The starting design was a 126-residue nanobody that sat with its CDR3 loop laid along a strand of the target, small nuclear ribonucleoprotein E. None of these binders was made or assayed, and both the structures and the effects on binding are predictions.

Target: MSGLGATVVQNLIFRYLQNRSRIQVWLYEQVNMRIEGCIIGFDEYMNLVLDDAEEIHSKTKSRKQLGRIMLKGDNITLLQSVSN

Starting nanobody: QVQLQESGGGLVQAGGSLRLSCAASGRTFSSLLFGWYRQAPGKEREFVATISRGGSTYYADSVKGRFTISRDNAKNTVYLQMNSLKPEDTAVYYCAATRVDGLSDGIFILADPDYWGQGTQVTVSS

Predicted starting complex, target first:
């Protein structure tokens, strides 16, 4: 991963961590669901630790509670804040 | 129903190594996420390592580079290789498993495992 691109993404994730933001995460090859949770940690490979995490099914809109999870960074396609 | 039995604990000098084993029975081994947790006297149980169905791993910072989790689906067994042991590693070590049917292999459940073993004592002397 490019050092410049990684630095920009790491700054965004750090802001989410500082603000205790709840985020939504989209995964590669998983169009039917997304993950939502509060960032409590990350590393240089963009692996994320989320608290109070939920799996959200796109079709049914149902939510499954996952608790505290780690997401492998190489599975992540998009991050965005849920907060207004 | 899943039953988990740890073995391989014992007394070891600082700097030494131990290999823990966790034999699993009951449900299909290959459909479970496995983890190791530990509890020192007077402390809360803490996460140590986890391994996904596909073999991807994640470790607590305190053990990175020293411990290696692995799984052998043919033998229904999970291992924790512990190297460069320190007195701080003294604890009861628990094997745990979580149902992850329908979840991506890139998602690791770190809290509230579905099944626990009975634990095995590891004591590291100085």
């Amino acid at each position: 991963m490019s050092g410049l691109g990684a630095t920009v993404v790491q700054n965004l994730i750090f802001r989410y961590l500082q603000n205790r933001s709840r985020i939504q995460v989209w995964l590669y090859e998983q169009v039917n669901m997304r993950i939502e949770g509060c960032i409590i940690g990350f590393d240089e490979y963009m692996n994320l630790v989320l608290d109070d995490a939920e799996e959200i099914h796109s079709k049914t809109k149902s939510r499954k509670q996952l608790g505290r999870i780690m997401l492998k960074g190489d599975n992540i396609t998009l991050l965005q804040s849920v907060s207004n | 129903q899943v039953q988990l039995q740890e073995s391989g604990g014992g007394l070891v000098q600082a700097g030494g190594s131990l290999r823990l084993s966790c034999a699993a029975s009951g449900r299909t081994f290959s459909s479970l996420l496995f983890g190791w947790y530990r509890q020192a006297p007077g402390k809360e149980r803490e996460f140590v390592a986890t391994i996904s169905r596909g073999g991807s791993t994640y470790y607590a910072d305190s053990v990175k580079g020293r411990f290696t989790i692995s799984r052998d689906n043919a033998k229904n067994t999970v291992y924790l290789q512990m190297n460069s042991l320190k007195p701080e590693d003294t604890a009861v070590y628990y094997c745990a498993a979580t149902r992850v049917d329908g979840l991506s292999d890139g998602i690791f459940i770190l809290a509230d495992p579905d099944y626990w073993g009975q634990g095995t004592q590891v004591t590291v002397s100085s």

Numbering runs sequentially along each chain, not by an antibody scheme. In CDR3, Gly106, Phe108 and Leu110 made main-chain hydrogen bonds to target Lys72, Met70 and Arg68, respectively, much as antiparallel strands pair. Binder Ile107 lay among target Leu27, Ile35, Ile69 and Leu71. Binder Leu103 rested against target Leu66, and Tyr58 of CDR2 against target Met70.

The first trial put leucine in place of Tyr58, which left predicted affinity far lower. The tyrosine ring had leaned on target Met70, and without it the nanobody could not be placed reliably. Aromatic rings pair well with methionine, and the shorter leucine may have been unable to supply that contact.

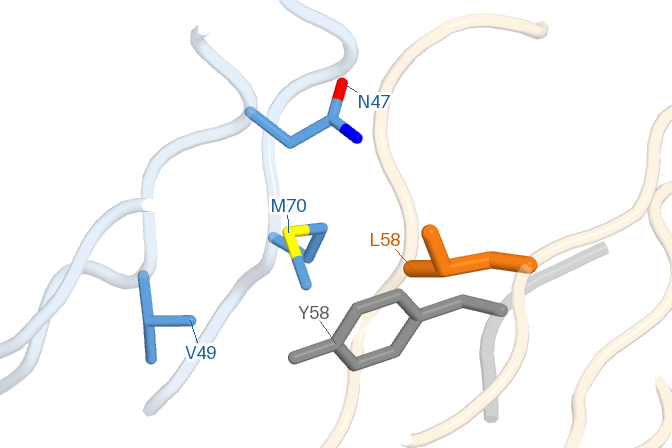
Leucine (orange) in place of Tyr58 (gray), with target Asn47, Val49 and Met70 in blue. The close-ups each come from a single predicted structure, whose polar contacts are dashed; the text counts only contacts that most of the models share.

With isoleucine in place of Leu110, the modelled interface became much weaker. Leucine had nestled against target Arg68, Ile69 and Met70, whereas its isomer gave no trustworthy complex. Since the two are equally large and both hydrophobic, shape was probably what mattered.

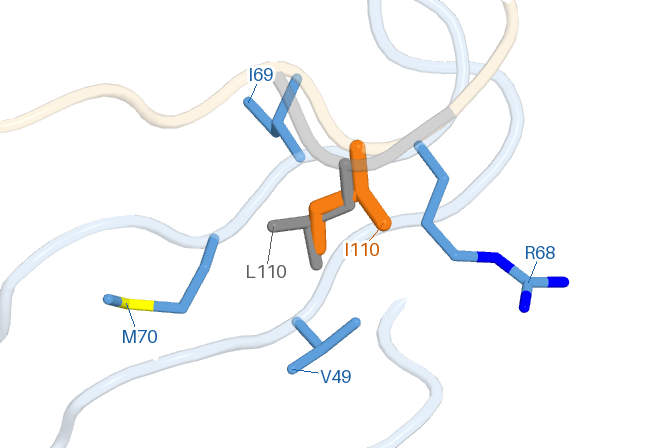
Isoleucine in place of Leu110, with target Val49, Arg68, Ile69 and Met70.

The variant with tyrosine in place of Leu110 was predicted to bind far worse. Its position on the target was too uncertain to read contacts from, but a rigid phenol may have fitted poorly where leucine had met the strand.

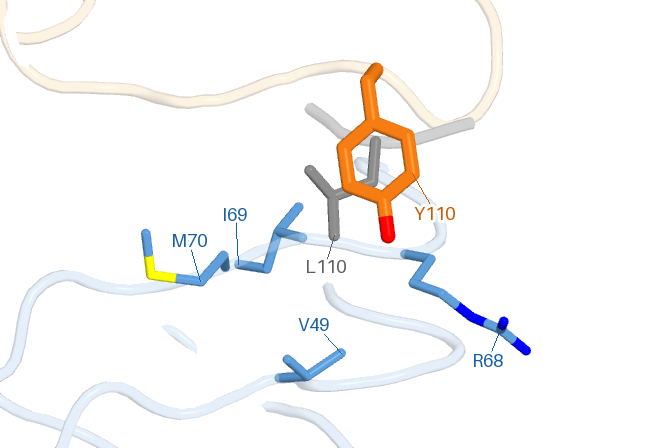
Tyrosine in place of Leu110, superimposed on the parent's pose, with target Val49 and Arg68 to Met70.

Computed binding with valine in place of Leu110 worsened sharply, again without a dependable structure. Valine generally suits strands, but it is shorter than leucine and may have covered target Arg68 to Met70 less well.

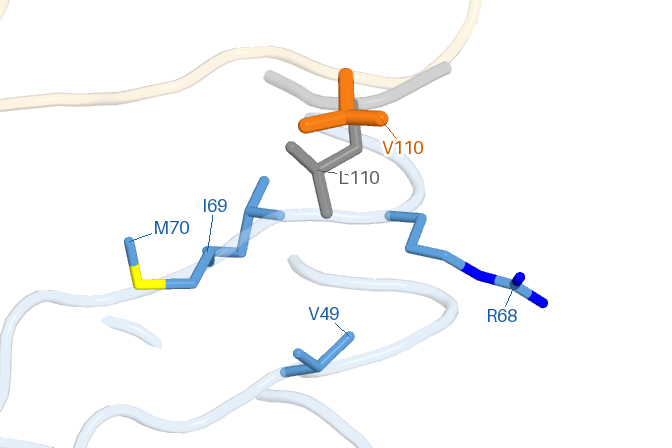
Valine in place of Leu110, laid onto the parent's pose, with target Val49 and Arg68 to Met70.

Aspartate in place of Leu110 left expected affinity much lower. No convincing arrangement emerged here either. A nearby target arginine might seem to invite an acid, but the replacement presumably put a charge where nonpolar packing was needed.

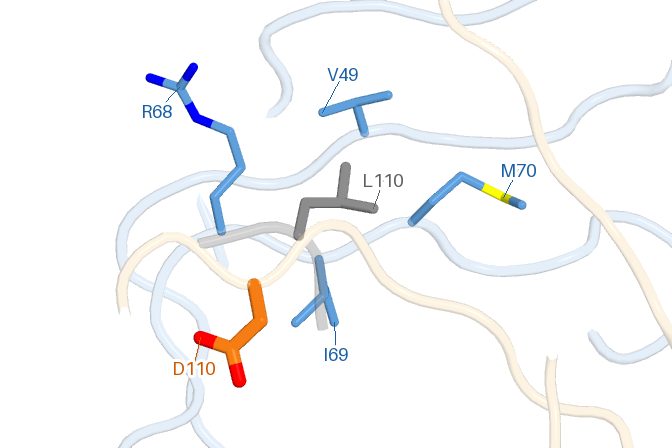
Aspartate in place of Leu110, overlaid on the parent's pose, with target Val49 and Arg68 to Met70.

With proline in place of Ser104, earlier in CDR3, the predicted interface became stronger. Serine had only grazed target Leu27 and Asn75, while the proline ring settled against target Met33. That nonpolar contact may have helped, as may a stiffer loop. Pro104 entered the parent sequence.

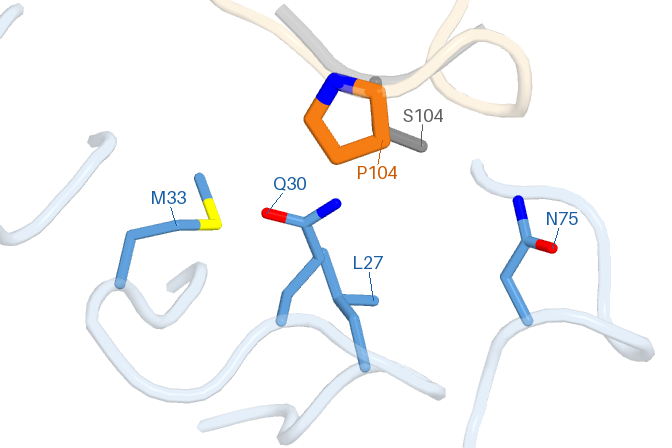
Proline in place of Ser104, with target Leu27, Gln30, Met33 and Asn75.

The variant with glutamine in place of Ile109 was computed to bind far worse than this new parent. Isoleucine had made only light contact with target Leu66, Arg68 and Ile69, and glutamine formed a hydrogen bond to the Leu66 backbone. These contacts did not explain the loss, though isoleucine may have been supporting the loop's extended shape.

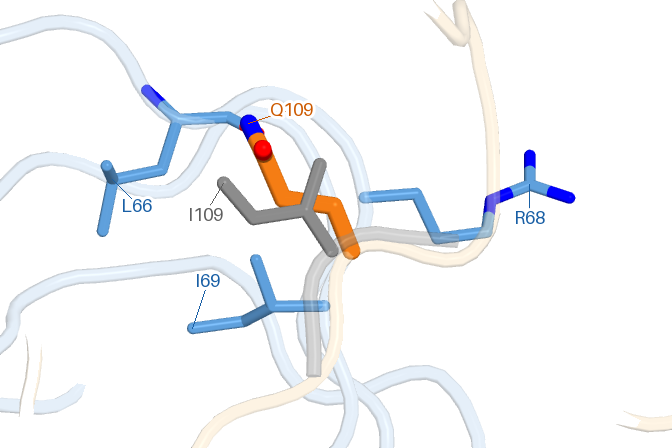
Glutamine in place of Ile109, with target Leu66, Arg68 and Ile69.

Modelled binding with tryptophan in place of Ala111 worsened. Alanine had just brushed target Arg68, whereas the indole spread over Val49, Arg68, Ile69 and Met70. Next door, however, binder Leu110 lost its main-chain bond to Arg68 and its packing against Ile69. The added bulk apparently cost more in strand pairing than it returned in covered surface.

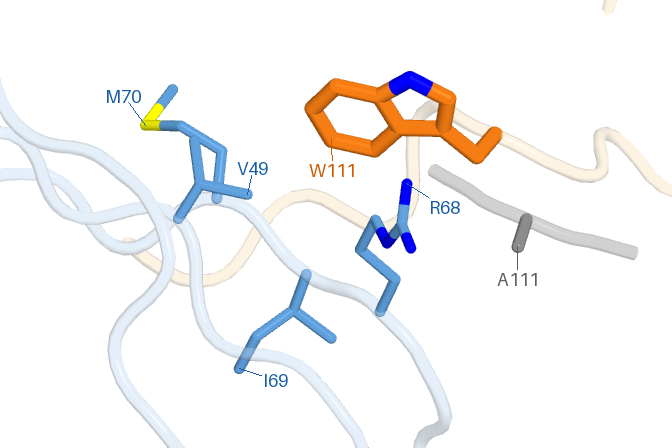
Tryptophan in place of Ala111, with target Val49, Arg68, Ile69 and Met70.

Tryptophan in place of Ile109 left predicted affinity far lower. Instead of skimming the strand as isoleucine had, it lay against target Phe14, Leu17 and Phe42, with a main-chain bond to Phe42. The nanobody had docked differently, so these contacts belonged to another, apparently poorer, arrangement.

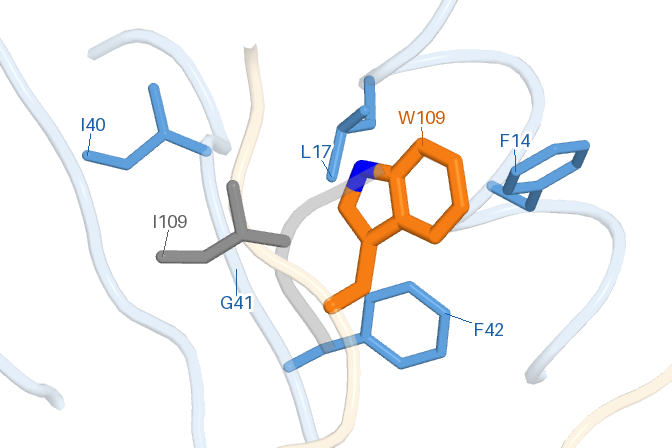
Tryptophan in place of Ile109, the parent superimposed on the variant's pose, with target Phe14, Leu17 and Ile40 to Phe42.

With leucine in place of Phe108, the computed interface became stronger. Leucine kept both the main-chain bond and the packing with target Met70, but gave up the contact with Lys72. Elsewhere, binder Ile109 closed onto target Leu66, and binder Leu103 lost a contact with target Glu55. Perhaps the smaller side chain let the loop seat more comfortably. Leu108 joined Pro104 in the parent sequence.

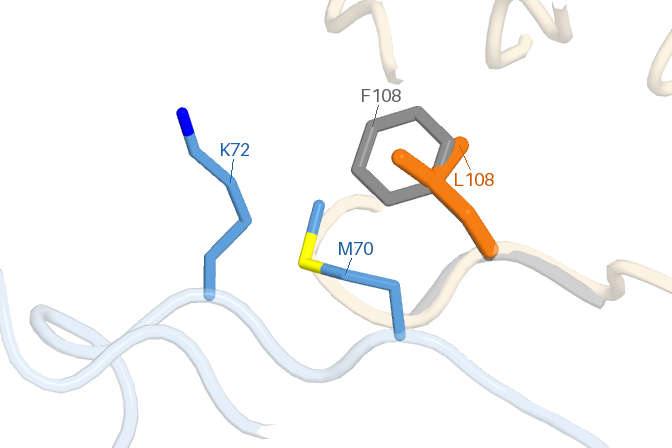
Leucine in place of Phe108, with target Met70 and Lys72.

The variant with isoleucine in place of Gly106 was predicted to bind much worse. It retained glycine's main-chain bond to target Lys72 and added contacts with Leu27 and Asn75, but the nanobody shifted and its Ile109 came away from target Leu66. A bulky, branched side chain seemed to be more than this spot could take.

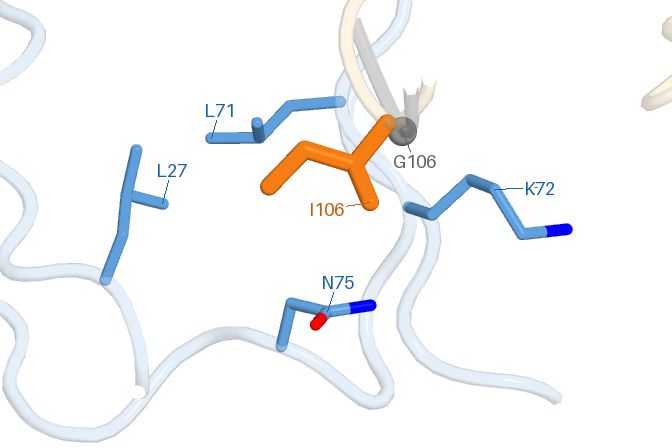
Isoleucine in place of Gly106, with target Leu27, Leu71, Lys72 and Asn75.

Expected binding with serine in place of Gly106 improved. Serine preserved the main-chain bond to target Lys72, fitted against Lys72 and Asn75, and added a hydrogen bond to Asn75. A small polar group probably suited these polar loop residues. Binder Ile109 lost its packing with target Leu66 here too, so that loss alone was unlikely to explain the preceding result. Ser106 was carried into the parent sequence.

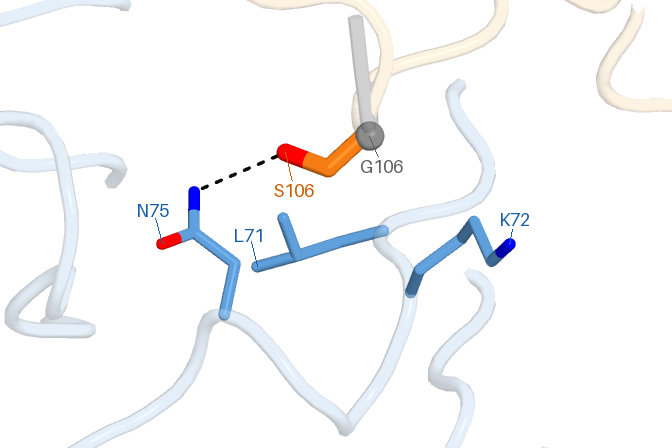
Serine in place of Gly106, with target Leu71, Lys72 and Asn75.

Phenylalanine in place of Leu110 left modelled affinity lower. Like leucine, it bonded to the backbone of target Arg68 and lay against Arg68, Ile69 and Met70. The unchanged partners offered no explanation, though a flat ring may have matched that surface less closely.

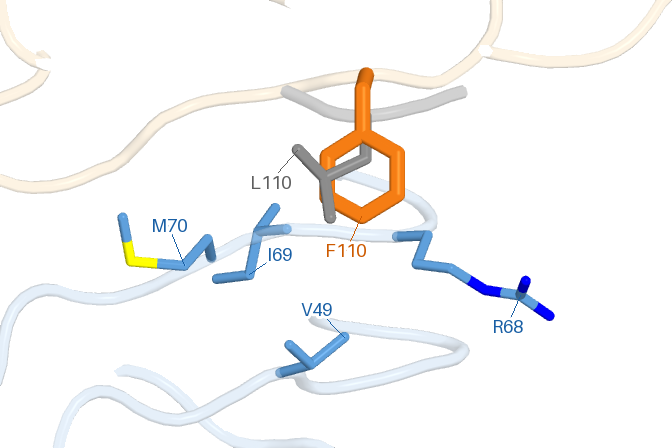
Phenylalanine in place of Leu110, with target Val49, Arg68, Ile69 and Met70.

With valine in place of Leu110, now tried in the updated parent sequence, the predicted interface became far weaker. Valine kept leucine's contacts, and binder Ala111 gained a main-chain bond to target Arg68. However, binder Tyr58 parted from target Val49, and binder Leu108 stopped packing against target Met70, suggesting that the side chain's shape at position 110 influenced how its neighbours sat.

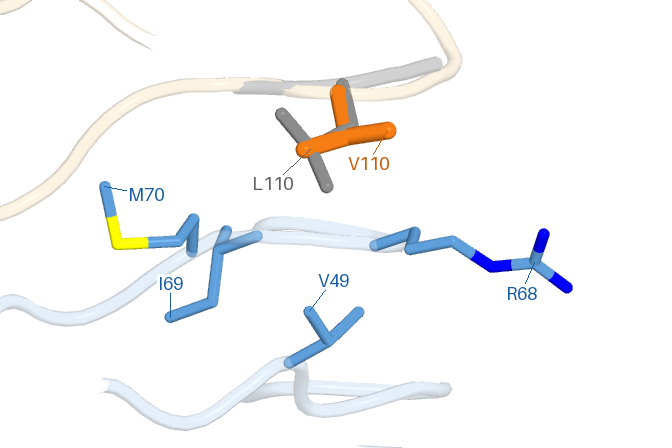
Valine in place of Leu110, with target Val49, Arg68, Ile69 and Met70.

The variant with alanine in place of Ile109 was computed to bind far worse. The nanobody adopted another orientation, with alanine against target Phe14 and Phe42 instead of beside the strand. Polar, larger and smaller residues had now all fared badly here, consistent with isoleucine holding CDR3 in shape despite its slight contact.

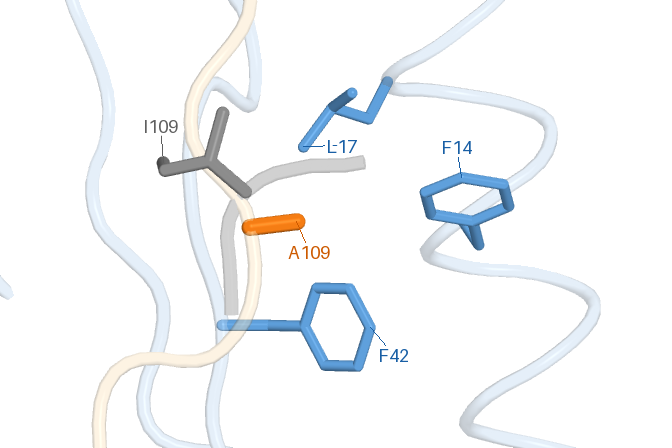
Alanine in place of Ile109, the parent laid onto the variant's pose, with target Phe14, Leu17 and Phe42.

Predicted binding with leucine in place of Ile107 worsened greatly. Isoleucine had been tucked among target Ile35, Ile69 and Leu71, while leucine ended up against Gly41 and Phe42 in a different docking arrangement. That hydrophobic cluster seemed to prefer isoleucine's branching, the reverse of the preference at binder position 110.

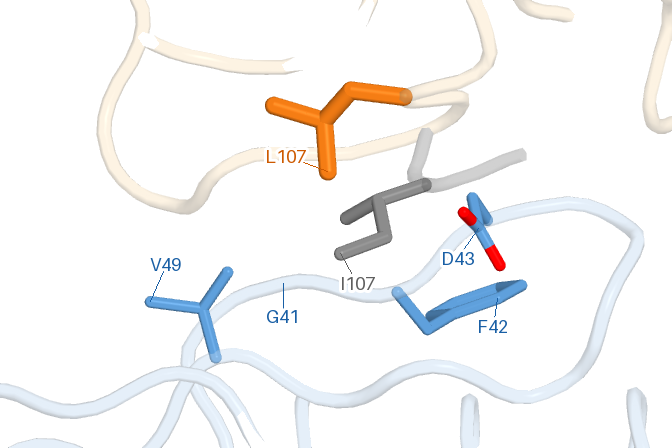
Leucine in place of Ile107, the parent overlaid on the variant's pose, with target Gly41, Phe42, Asp43 and Val49.

The best design overall therefore carried Pro104, Ser106 and Leu108. It was predicted to bind far better than the start, with a confidently modelled interface in which Pro104 now rested against target Gln30.

Its sequence: QVQLQESGGGLVQAGGSLRLSCAASGRTFSSLLFGWYRQAPGKEREFVATISRGGSTYYADSVKGRFTISRDNAKNTVYLQMNSLKPEDTAVYYCAATRVDGLPDSILILADPDYWGQGTQVTVSS

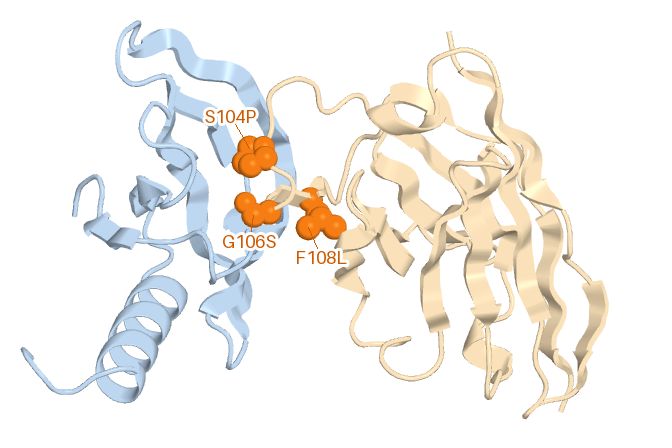
The whole final complex, with the target pale blue, the nanobody pale orange and the side chains that differ from the start as orange spheres.

Taken together, the predictions favored a CDR3 paired with the target strand, with main-chain bonds from binder positions 106, 108 and 110 to target Lys72, Met70 and Arg68. Along the binder loop they preferred proline at 104, a small hydrogen-bonding serine at 106, isoleucine at 107 for the hydrophobic cluster, leucine over phenylalanine at 108, isoleucine at 109 and leucine at 110. Binder Tyr58 supplied an aromatic ring against target Val49 and Met70, while Leu103, never varied, covered target Leu66. The predictions disfavored bulk at 106 or 111, leucine at 58, and every replacement tried at 107, 109 and 110, even swaps between leucine and isoleucine. Extra contacts were not expected to pay when they disturbed the strand pairing or moved the nanobody from its seat.